The target was NADH-quinone oxidoreductase subunit C from a Marinimicrobia bacterium.

Target sequence: MTSKEIKKTLDRQFPGSVIENVDFAERQVELKPDQWLEIATFLKNDPGLSFDQLECVTGIDTGEDGPLQSRYNLHSMEHRHKIEVVISLDRSNPKVASIEQVWRVGDWFERETYDMFGIIYEGHRDLRRILCPEDWEGWPLRKDYETQETYHGIVVSKIKEEEWE

Starting antibody Fv, numbered sequentially along each chain: VH: EVQLQQSGGELAKPGASVKMSCKSSGYTFTVYQMHWAKQAAGAGLEWIGYILPGVDRIAYNAAFKGKATLAADKSSSTAYMAAAALTSEDSAVYYCARDLQGGGLYWGQGTTLTVSS VL: DVLMTQAPLTLPVSLGDQASISCRSSQALVYYSGTIFLEWYLQKPGQSPALLIYKVSNRASGVPDRFSGSGSGTDFTLKISRVEAEDLGVYYCFQDGEDTSTFGGGTKLEIK

Folding the sequences together gives this model.
Amino acid sequence: MTSKEIKKTLDRQFPGSVIENVDFAERQVELKPDQWLEIATFLKNDPGLSFDQLECVTGIDTGEDGPLQSRYNLHSMEHRHKIEVVISLDRSNPKVASIEQVWRVGDWFERETYDMFGIIYEGHRDLRRILCPEDWEGWPLRKDYETQETYHGIVVSKIKEEEWE
Amino acid sequence: EVQLQQSGGELAKPGASVKMSCKSSGYTFTVYQMHWAKQAAGAGLEWIGYILPGVDRIAYNAAFKGKATLAADKSSSTAYMAAAALTSEDSAVYYCARDLQGGGLYWGQGTTLTVSS
Amino acid sequence: DVLMTQAPLTLPVSLGDQASISCRSSQALVYYSGTIFLEWYLQKPGQSPALLIYKVSNRASGVPDRFSGSGSGTDFTLKISRVEAEDLGVYYCFQDGEDTSTFGGGTKLEIK
Repeated sequence: MTSKEIKKTLDRQFPGSVIENVDFAERQVELKPDQWLEIATFLKNDPGLSFDQLECVTGIDTGEDGPLQSRYNLHSMEHRHKIEVVISLDRSNPKVASIEQVWRVGDWFERETYDMFGIIYEGHRDLRRILCPEDWEGWPLRKDYETQETYHGIVVSKIKEEEWE
Repeated sequence: EVQLQQSGGELAKPGASVKMSCKSSGYTFTVYQMHWAKQAAGAGLEWIGYILPGVDRIAYNAAFKGKATLAADKSSSTAYMAAAALTSEDSAVYYCARDLQGGGLYWGQGTTLTVSS
Repeated sequence: DVLMTQAPLTLPVSLGDQASISCRSSQALVYYSGTIFLEWYLQKPGQSPALLIYKVSNRASGVPDRFSGSGSGTDFTLKISRVEAEDLGVYYCFQDGEDTSTFGGGTKLEIK
């Protein structure tokens, strides 16, 4: 399918879920967050879509006072088509359904995005930091992040990894 | 306030069917697995299965395939378990239990089923 | 199918004793991510089960630090450093698998 056909299929199956954005690239679709688990499952399982590959999950901070975004790069090996799903989230309460139960690799990608941006993936079985220590303050890849000077009395630029487990 | 409210106790005759409910509140119903378990009097817990309501994904313990049927109604945030062809061996307390974010299960109060001879 | 076997079936103790409950799986409990979804529940008389431990060793909110979980592979242990009267009941281990899940047979902790 072309990206236009994919968007039309989604709009028909999930009325009101596709957000119109004239500035998006051909292979991007923006969706409302509230049906994401159902839509992700449809993208994977529908015979005409067959998105069996989740290539990455990418966090985006769109700037001061703007939304955070969770972005999903999907590929169908059967149909050889690709799409990037873009979901904008309220910066003050950035929550969206986990898709780790749809694509297993999403487990790790969602943890990276959580760790760096603080996006909460609801239903994720093991949503915890993987790069930062568990008690680390803040979300390092947000545009308003300020690095703390010390961590457990050690200057942050030379900090040793403490117990992560 | 997060709660699981199970339907009231049931008295059934052998060969009948029963459908019990588990109403959830305070959570996003569609994104967490809802599990069901059986506990006969004086016995341990047996896992029946789960449903993931957002995608109608259902898994069963092989011992309960053909006995139990799991369903969910997203509009009312209610999970259901039905059991057919009841015998005295189906007499038990039945629990629903929901996945917690981060791990573990939160349990309902249980529904007692009594199958009389 | 994963079989979970608990030992002992009954554990009589005096208040203040240490208690140790074993749970053994028929195969290694390794989830895709390397995380082991093994849980411990306490069911007090007349009550629903309540979560004590999740992911082998993490205490649930409100669970006293006298409870600890450990283990890997096929062998898992729940320890109570000093048994109190409120700890009496039946303990279940539970593996929360990707496809299917399994309870252990239970261990009744009771006063000697």

All structures and outcomes were computed, and none rests on a binding measurement.

The first mutant, VL Y31V, replaced a CDR-L1 tyrosine that hydrogen-bonded to Arg104 on a target helix. The swap was predicted to be strongly harmful. No reliable binding mode emerged, perhaps because valine lacks both the reach and the hydroxyl of tyrosine.

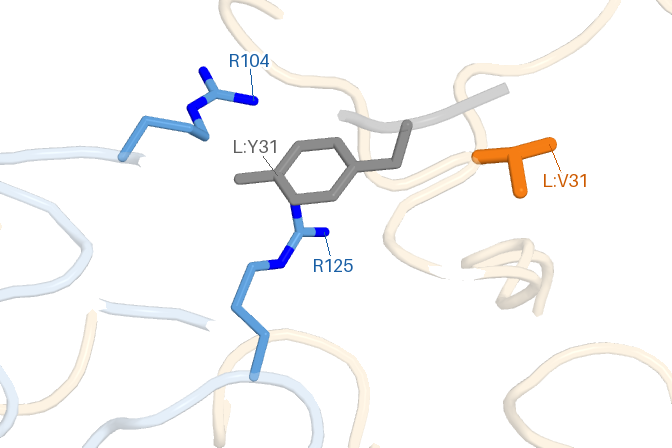
VL Y31V is shown near target Arg104 and Arg125, with the old side chain gray, the new one orange and target residues blue. Each close-up shows one of several predicted models, with close polar atoms joined by dashes; only those that persist from model to model count as bonds in the text.

VH Q33E + VL Y32R + VL F37Y altered a hydrogen-bond partner of target Gln101 and the rings lying against target Arg104 and Arg125, respectively. This combination was predicted to be highly deleterious. Its placement was uncertain, and no single swap could be blamed.

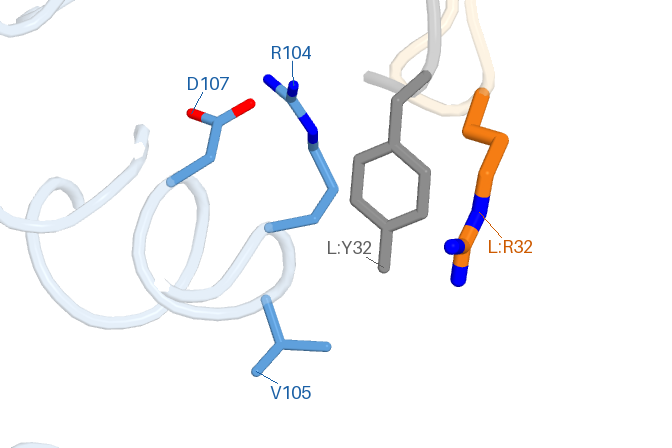
VL Y32R is overlaid on the earlier pose beside target Arg104, Val105 and Asp107.

In VH T28D + VH V55I + VL F37Y, the original threonine hydrogen-bonded to target Glu122, the valine packed against Leu37 and Thr41, and the phenylalanine against Arg125. The mutant was predicted to be very harmful and had no dependable pose. Aspartate may have repelled Glu122, although it was not tested alone.

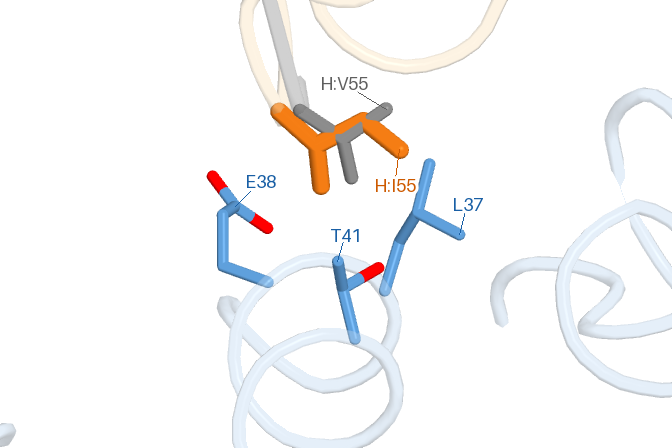
VH V55I is overlaid on the earlier pose beside target Leu37, Glu38 and Thr41.

VH G102V changed a CDR-H3 glycine that grazed target His124 and Arg125. It was predicted to be neutral, and the starting design remained the incumbent. Valine made no lasting target contact, suggesting that the added bulk was tolerated but unused.

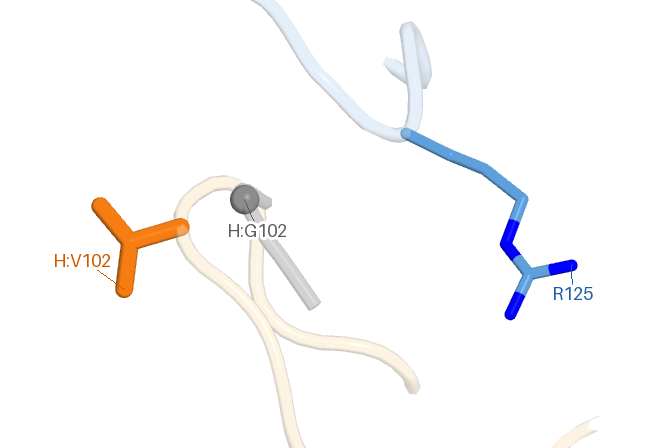
VH G102V is shown with target Arg125.

VL Y31E put an acid in place of the tyrosine bonded to target Arg104. The effect was predicted to be deleterious. Glutamate formed no persistent contact despite its complementary charge, although VL Ser33 now packed against target Trp108. Like valine, it may have been too short to substitute for tyrosine.

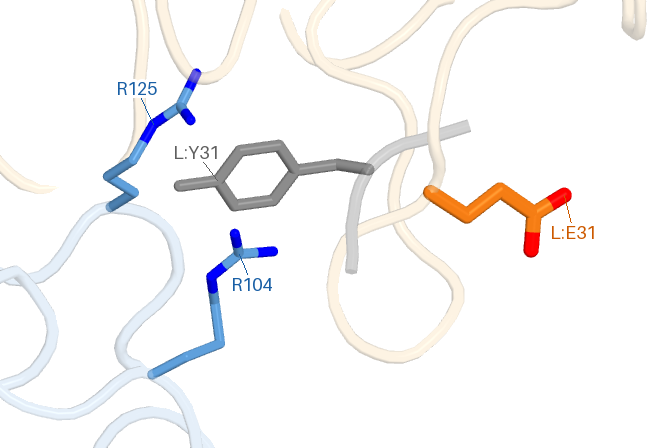
VL Y31E is shown with target Arg104 and Arg125.

VH G103L + VL Y31F + VL E98Q replaced a glycine that brushed target Arg125, along with the tyrosine hydrogen-bonded and the glutamate salt-bridged to target Arg104. Together the swaps were predicted to be harmful. The pose was unresolved; removing the hydroxyl and charge that held Arg104 was a plausible cause, but leucine could also have contributed.

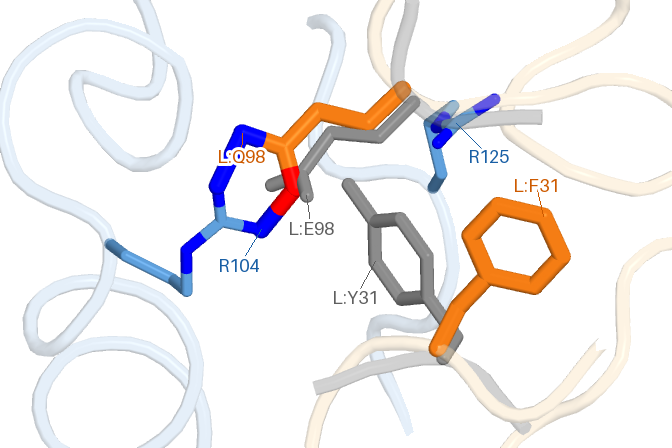
VL E98Q and VL Y31F are shown with target Arg104 and Arg125.

VH Y32W enlarged a CDR-H1 ring that rested on target Gly123. This swap was predicted to be harmless but brought no advantage. Tryptophan also reached target His124, and VH Val31 gained packing on Gly123, while VH Gln101 lost its hydrogen bond to the His124 backbone. The gains and loss may have cancelled.

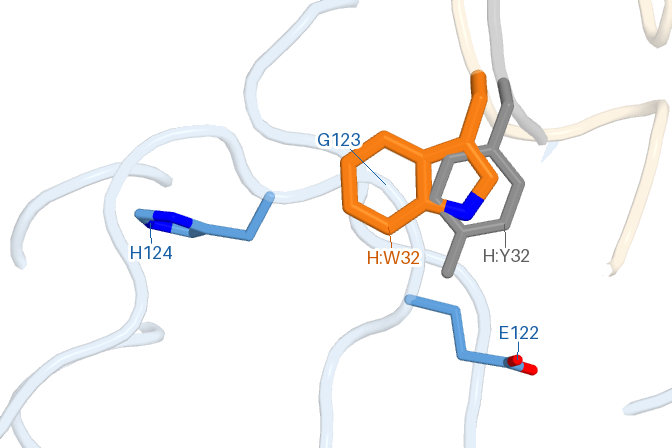
VH Y32W is shown with target Glu122, Gly123 and His124.

VH Q101K + VL F37Y + VL D96K changed the glutamine bonded to the backbone of target Tyr121, Gly123 and His124, the ring against target Arg125, and the aspartate holding that arginine by a salt bridge and a backbone hydrogen bond. The set was predicted to be severely deleterious, and no credible pose resulted. Lysines near Arg125 were plausibly repulsive, though VL F37Y, shared with the earlier heavy losses from combined swaps, also remained suspect.

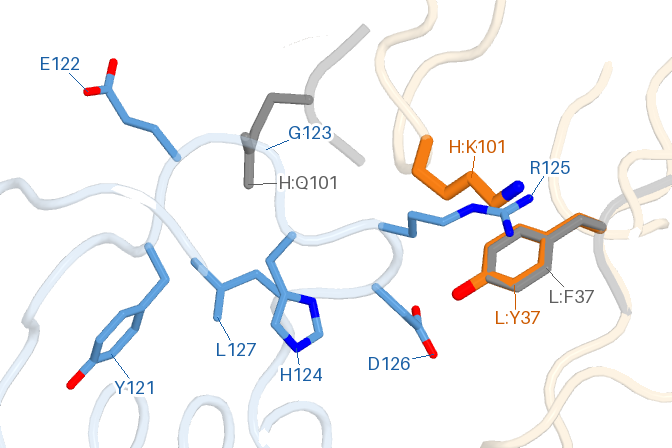
VH Q101K and VL F37Y are overlaid on the earlier pose along target Tyr121 to Leu127.

VL Y32Q removed the ring packed against target Arg104 and was predicted to be harmful. Glutamine only skimmed Arg104 and Asp107, and VH Gln33 lost its hydrogen bond to target Gln101. The amide apparently offered little in exchange for the lost packing.

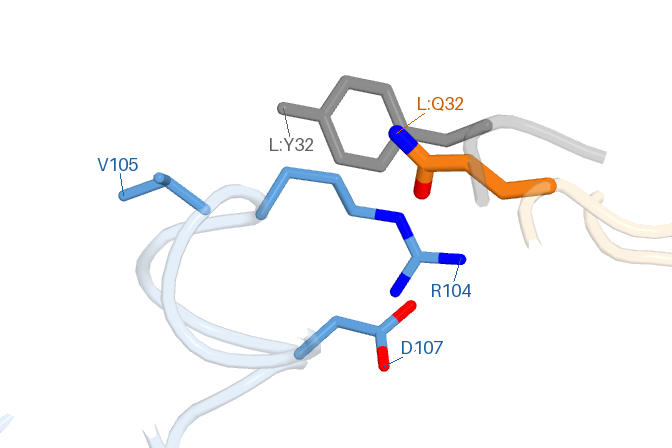
VL Y32Q is shown with target Arg104, Val105 and Asp107.

VH T30V + VL T35K + VL G97Y replaced, in order, a threonine at the edge of target Leu37 and Glu38, a threonine packed and hydrogen-bonded against Asp126, and a glycine grazing Arg125. The result was predicted to be deleterious. Without a trustworthy pose, the cause remained unclear.

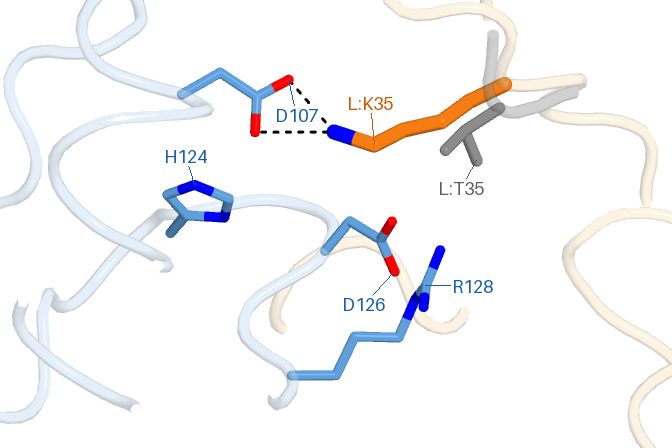
VL T35K is shown with target Asp107, His124, Asp126 and Arg128.

VL G97E on its own changed the CDR-L3 glycine that lay lightly against target Arg125. It was predicted to be beneficial, and this mutant became the incumbent. Glutamate made no consistent target contact, so the contacts did not explain the gain. Long-range attraction to the target's arginines was one possibility.

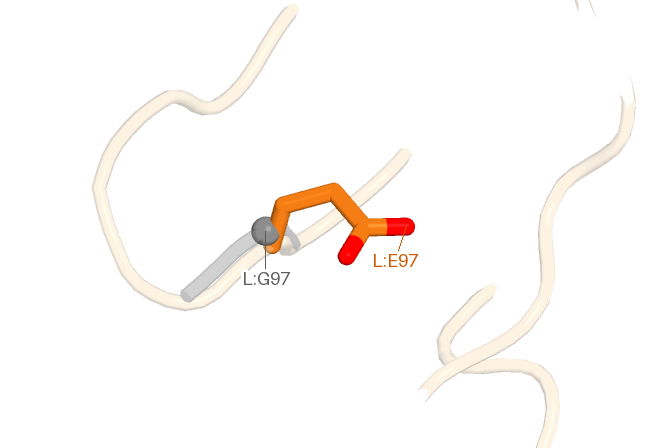
VL G97E is shown, with no target residue near enough to be drawn.

VH Q33R + VH G54A + VL Y32R came next. In the incumbent, the glutamine only brushed target Gln101, the glycine skirted Leu37, Glu38 and Thr41, and the tyrosine packed on Arg104 and Asp107 while bonding to the Arg104 backbone. The combination was predicted to be helpful and was carried forward whole. VL Arg32 formed salt bridges with target Glu100 and Asp107, VH Ala54 packed on Leu37 and Glu38, and VH Tyr32 gained contact with Glu122. These additions probably outweighed the placement of VH Arg33 near target Arg125 and VL Arg32 near Arg104, and the loss of contacts from VH Val55 to Leu37 and VH Arg57 to Gln101. No swap was isolated, and VL Y32R had fared badly with other partners.

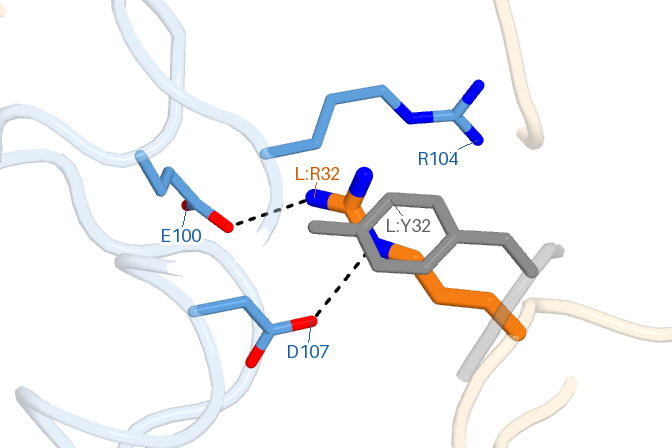
VL Y32R is shown with target Glu100, Arg104 and Asp107.

VL R32H + VL T35N + VL D96L replaced the arginine bridging target Glu100 and Asp107, the threonine now bonded to Asp126 and Arg128, and the aspartate holding Arg125. This mutant was predicted to be strongly deleterious. Histidine and leucine made only glancing contacts, and asparagine kept just the bond to Asp126. The lost salt bridges were the likeliest cause, and scattered new packing elsewhere did not compensate.

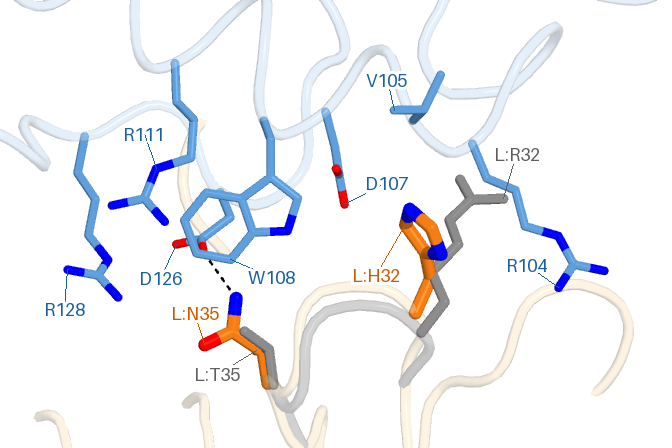
VL R32H and VL T35N are shown near target Arg104, Asp107, Asp126 and Arg128, with the old binder overlaid on the new pose.

In VH L52V + VL S33L + VL F37V, the original leucine packed on target Leu37, the serine grazed Arg111, Asp126 and Arg128, and the phenylalanine lay against Arg125. The change was predicted to be very harmful. Both valines barely reached the target, whereas VL Leu33 packed on Trp108 and Arg111. Shortening established packing residues probably cost more than the new contacts returned.

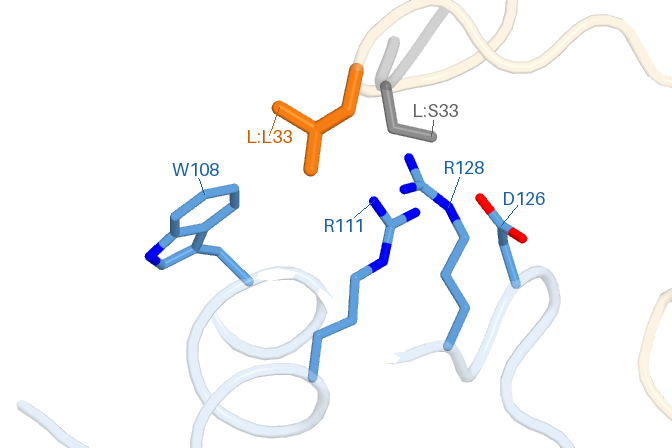
VL S33L is shown with target Trp108, Arg111, Asp126 and Arg128.

VH V55M lengthened a CDR-H2 residue that by then packed only on target Thr41. The swap was predicted to be beneficial and joined the incumbent. Methionine contacted target Leu37, Thr41, Gln101 and Val102, and VH Arg57 regained its hydrogen bond to the Gln101 backbone. The long, flexible side chain appeared to span the space between helix and loop better than valine.

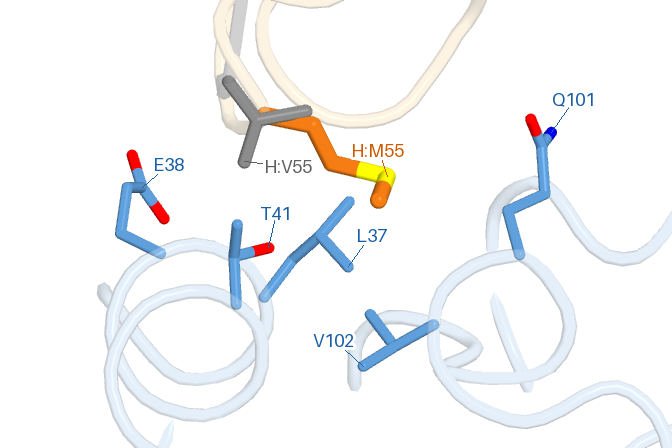
VH V55M is shown with target Leu37, Glu38, Thr41, Gln101 and Val102.

VH Y32F + VH R33P + VL R32K altered the ring on target Glu122 and Gly123, the arginine near Arg125, and the arginine paired with Glu100 and Asp107. The trio was predicted to be harmful. Phenylalanine preserved the packing, proline made no stable contact, and VH Gln101 traded its bond to the target Gly123 backbone for packing. Lysine lost the salt bridges yet stayed near Arg104, suggesting that positive charge without arginine's reach and guanidinium group was insufficient.

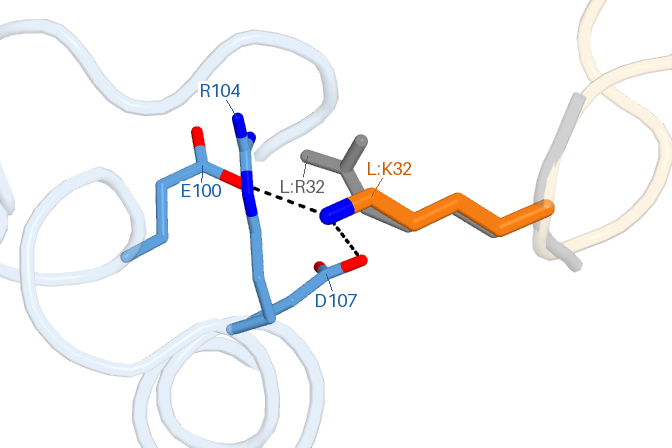
VL R32K is shown with target Glu100, Arg104 and Asp107.

The best design carried VH Q33R + VH G54A + VH V55M + VL Y32R + VL G97E. It had a confidently modelled interface and was predicted to be a large improvement on the start.

Final sequence: VH: EVQLQQSGGELAKPGASVKMSCKSSGYTFTVYRMHWAKQAAGAGLEWIGYILPAMDRIAYNAAFKGKATLAADKSSSTAYMAAAALTSEDSAVYYCARDLQGGGLYWGQGTTLTVSS VL: DVLMTQAPLTLPVSLGDQASISCRSSQALVYRSGTIFLEWYLQKPGQSPALLIYKVSNRASGVPDRFSGSGSGTDFTLKISRVEAEDLGVYYCFQDEEDTSTFGGGTKLEIK

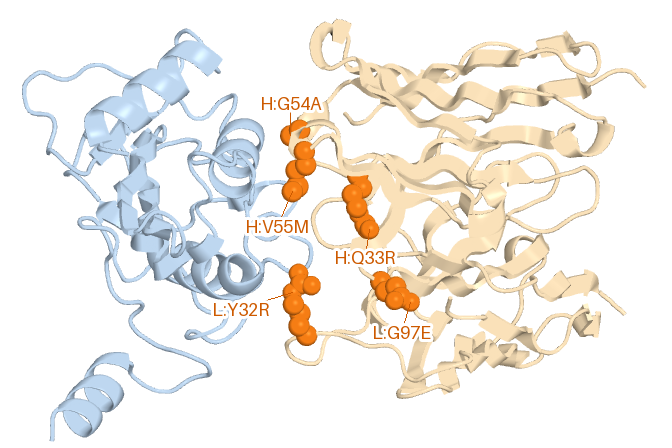
The final complex is shown with the target pale blue, the binder pale orange and the changed side chains as orange spheres.

Overall, the predictions favored acids at VL Asp96 and Glu98 for target Arg125 and Arg104, and arginine at VL 32 for Glu100 and Asp107. The target loop around Arg125 was further held by the ring of VL Phe37, by VL Thr35 and Lys55 at Asp126, and by the amide of VH Gln101 along the backbone. Near target Glu122, the preferred design kept the hydroxyl of VH Thr28, nonpolar VH Val31 and an aromatic ring at VH 32. Around the target's Leu37 helix, it used VH Leu52, Ala54 and the long, nonpolar Met55, with VH Arg57 bonding to target Gln101.

The predictions argued against replacing VL Tyr31, although it was not among the final contacts, and against glutamine at VL 32. On the weaker evidence of combined swaps, they also disfavored histidine or lysine at VL 32, removing the VL 96 or 98 acids, shortening VH Leu52, and changing VL Phe37 or VH Gln101.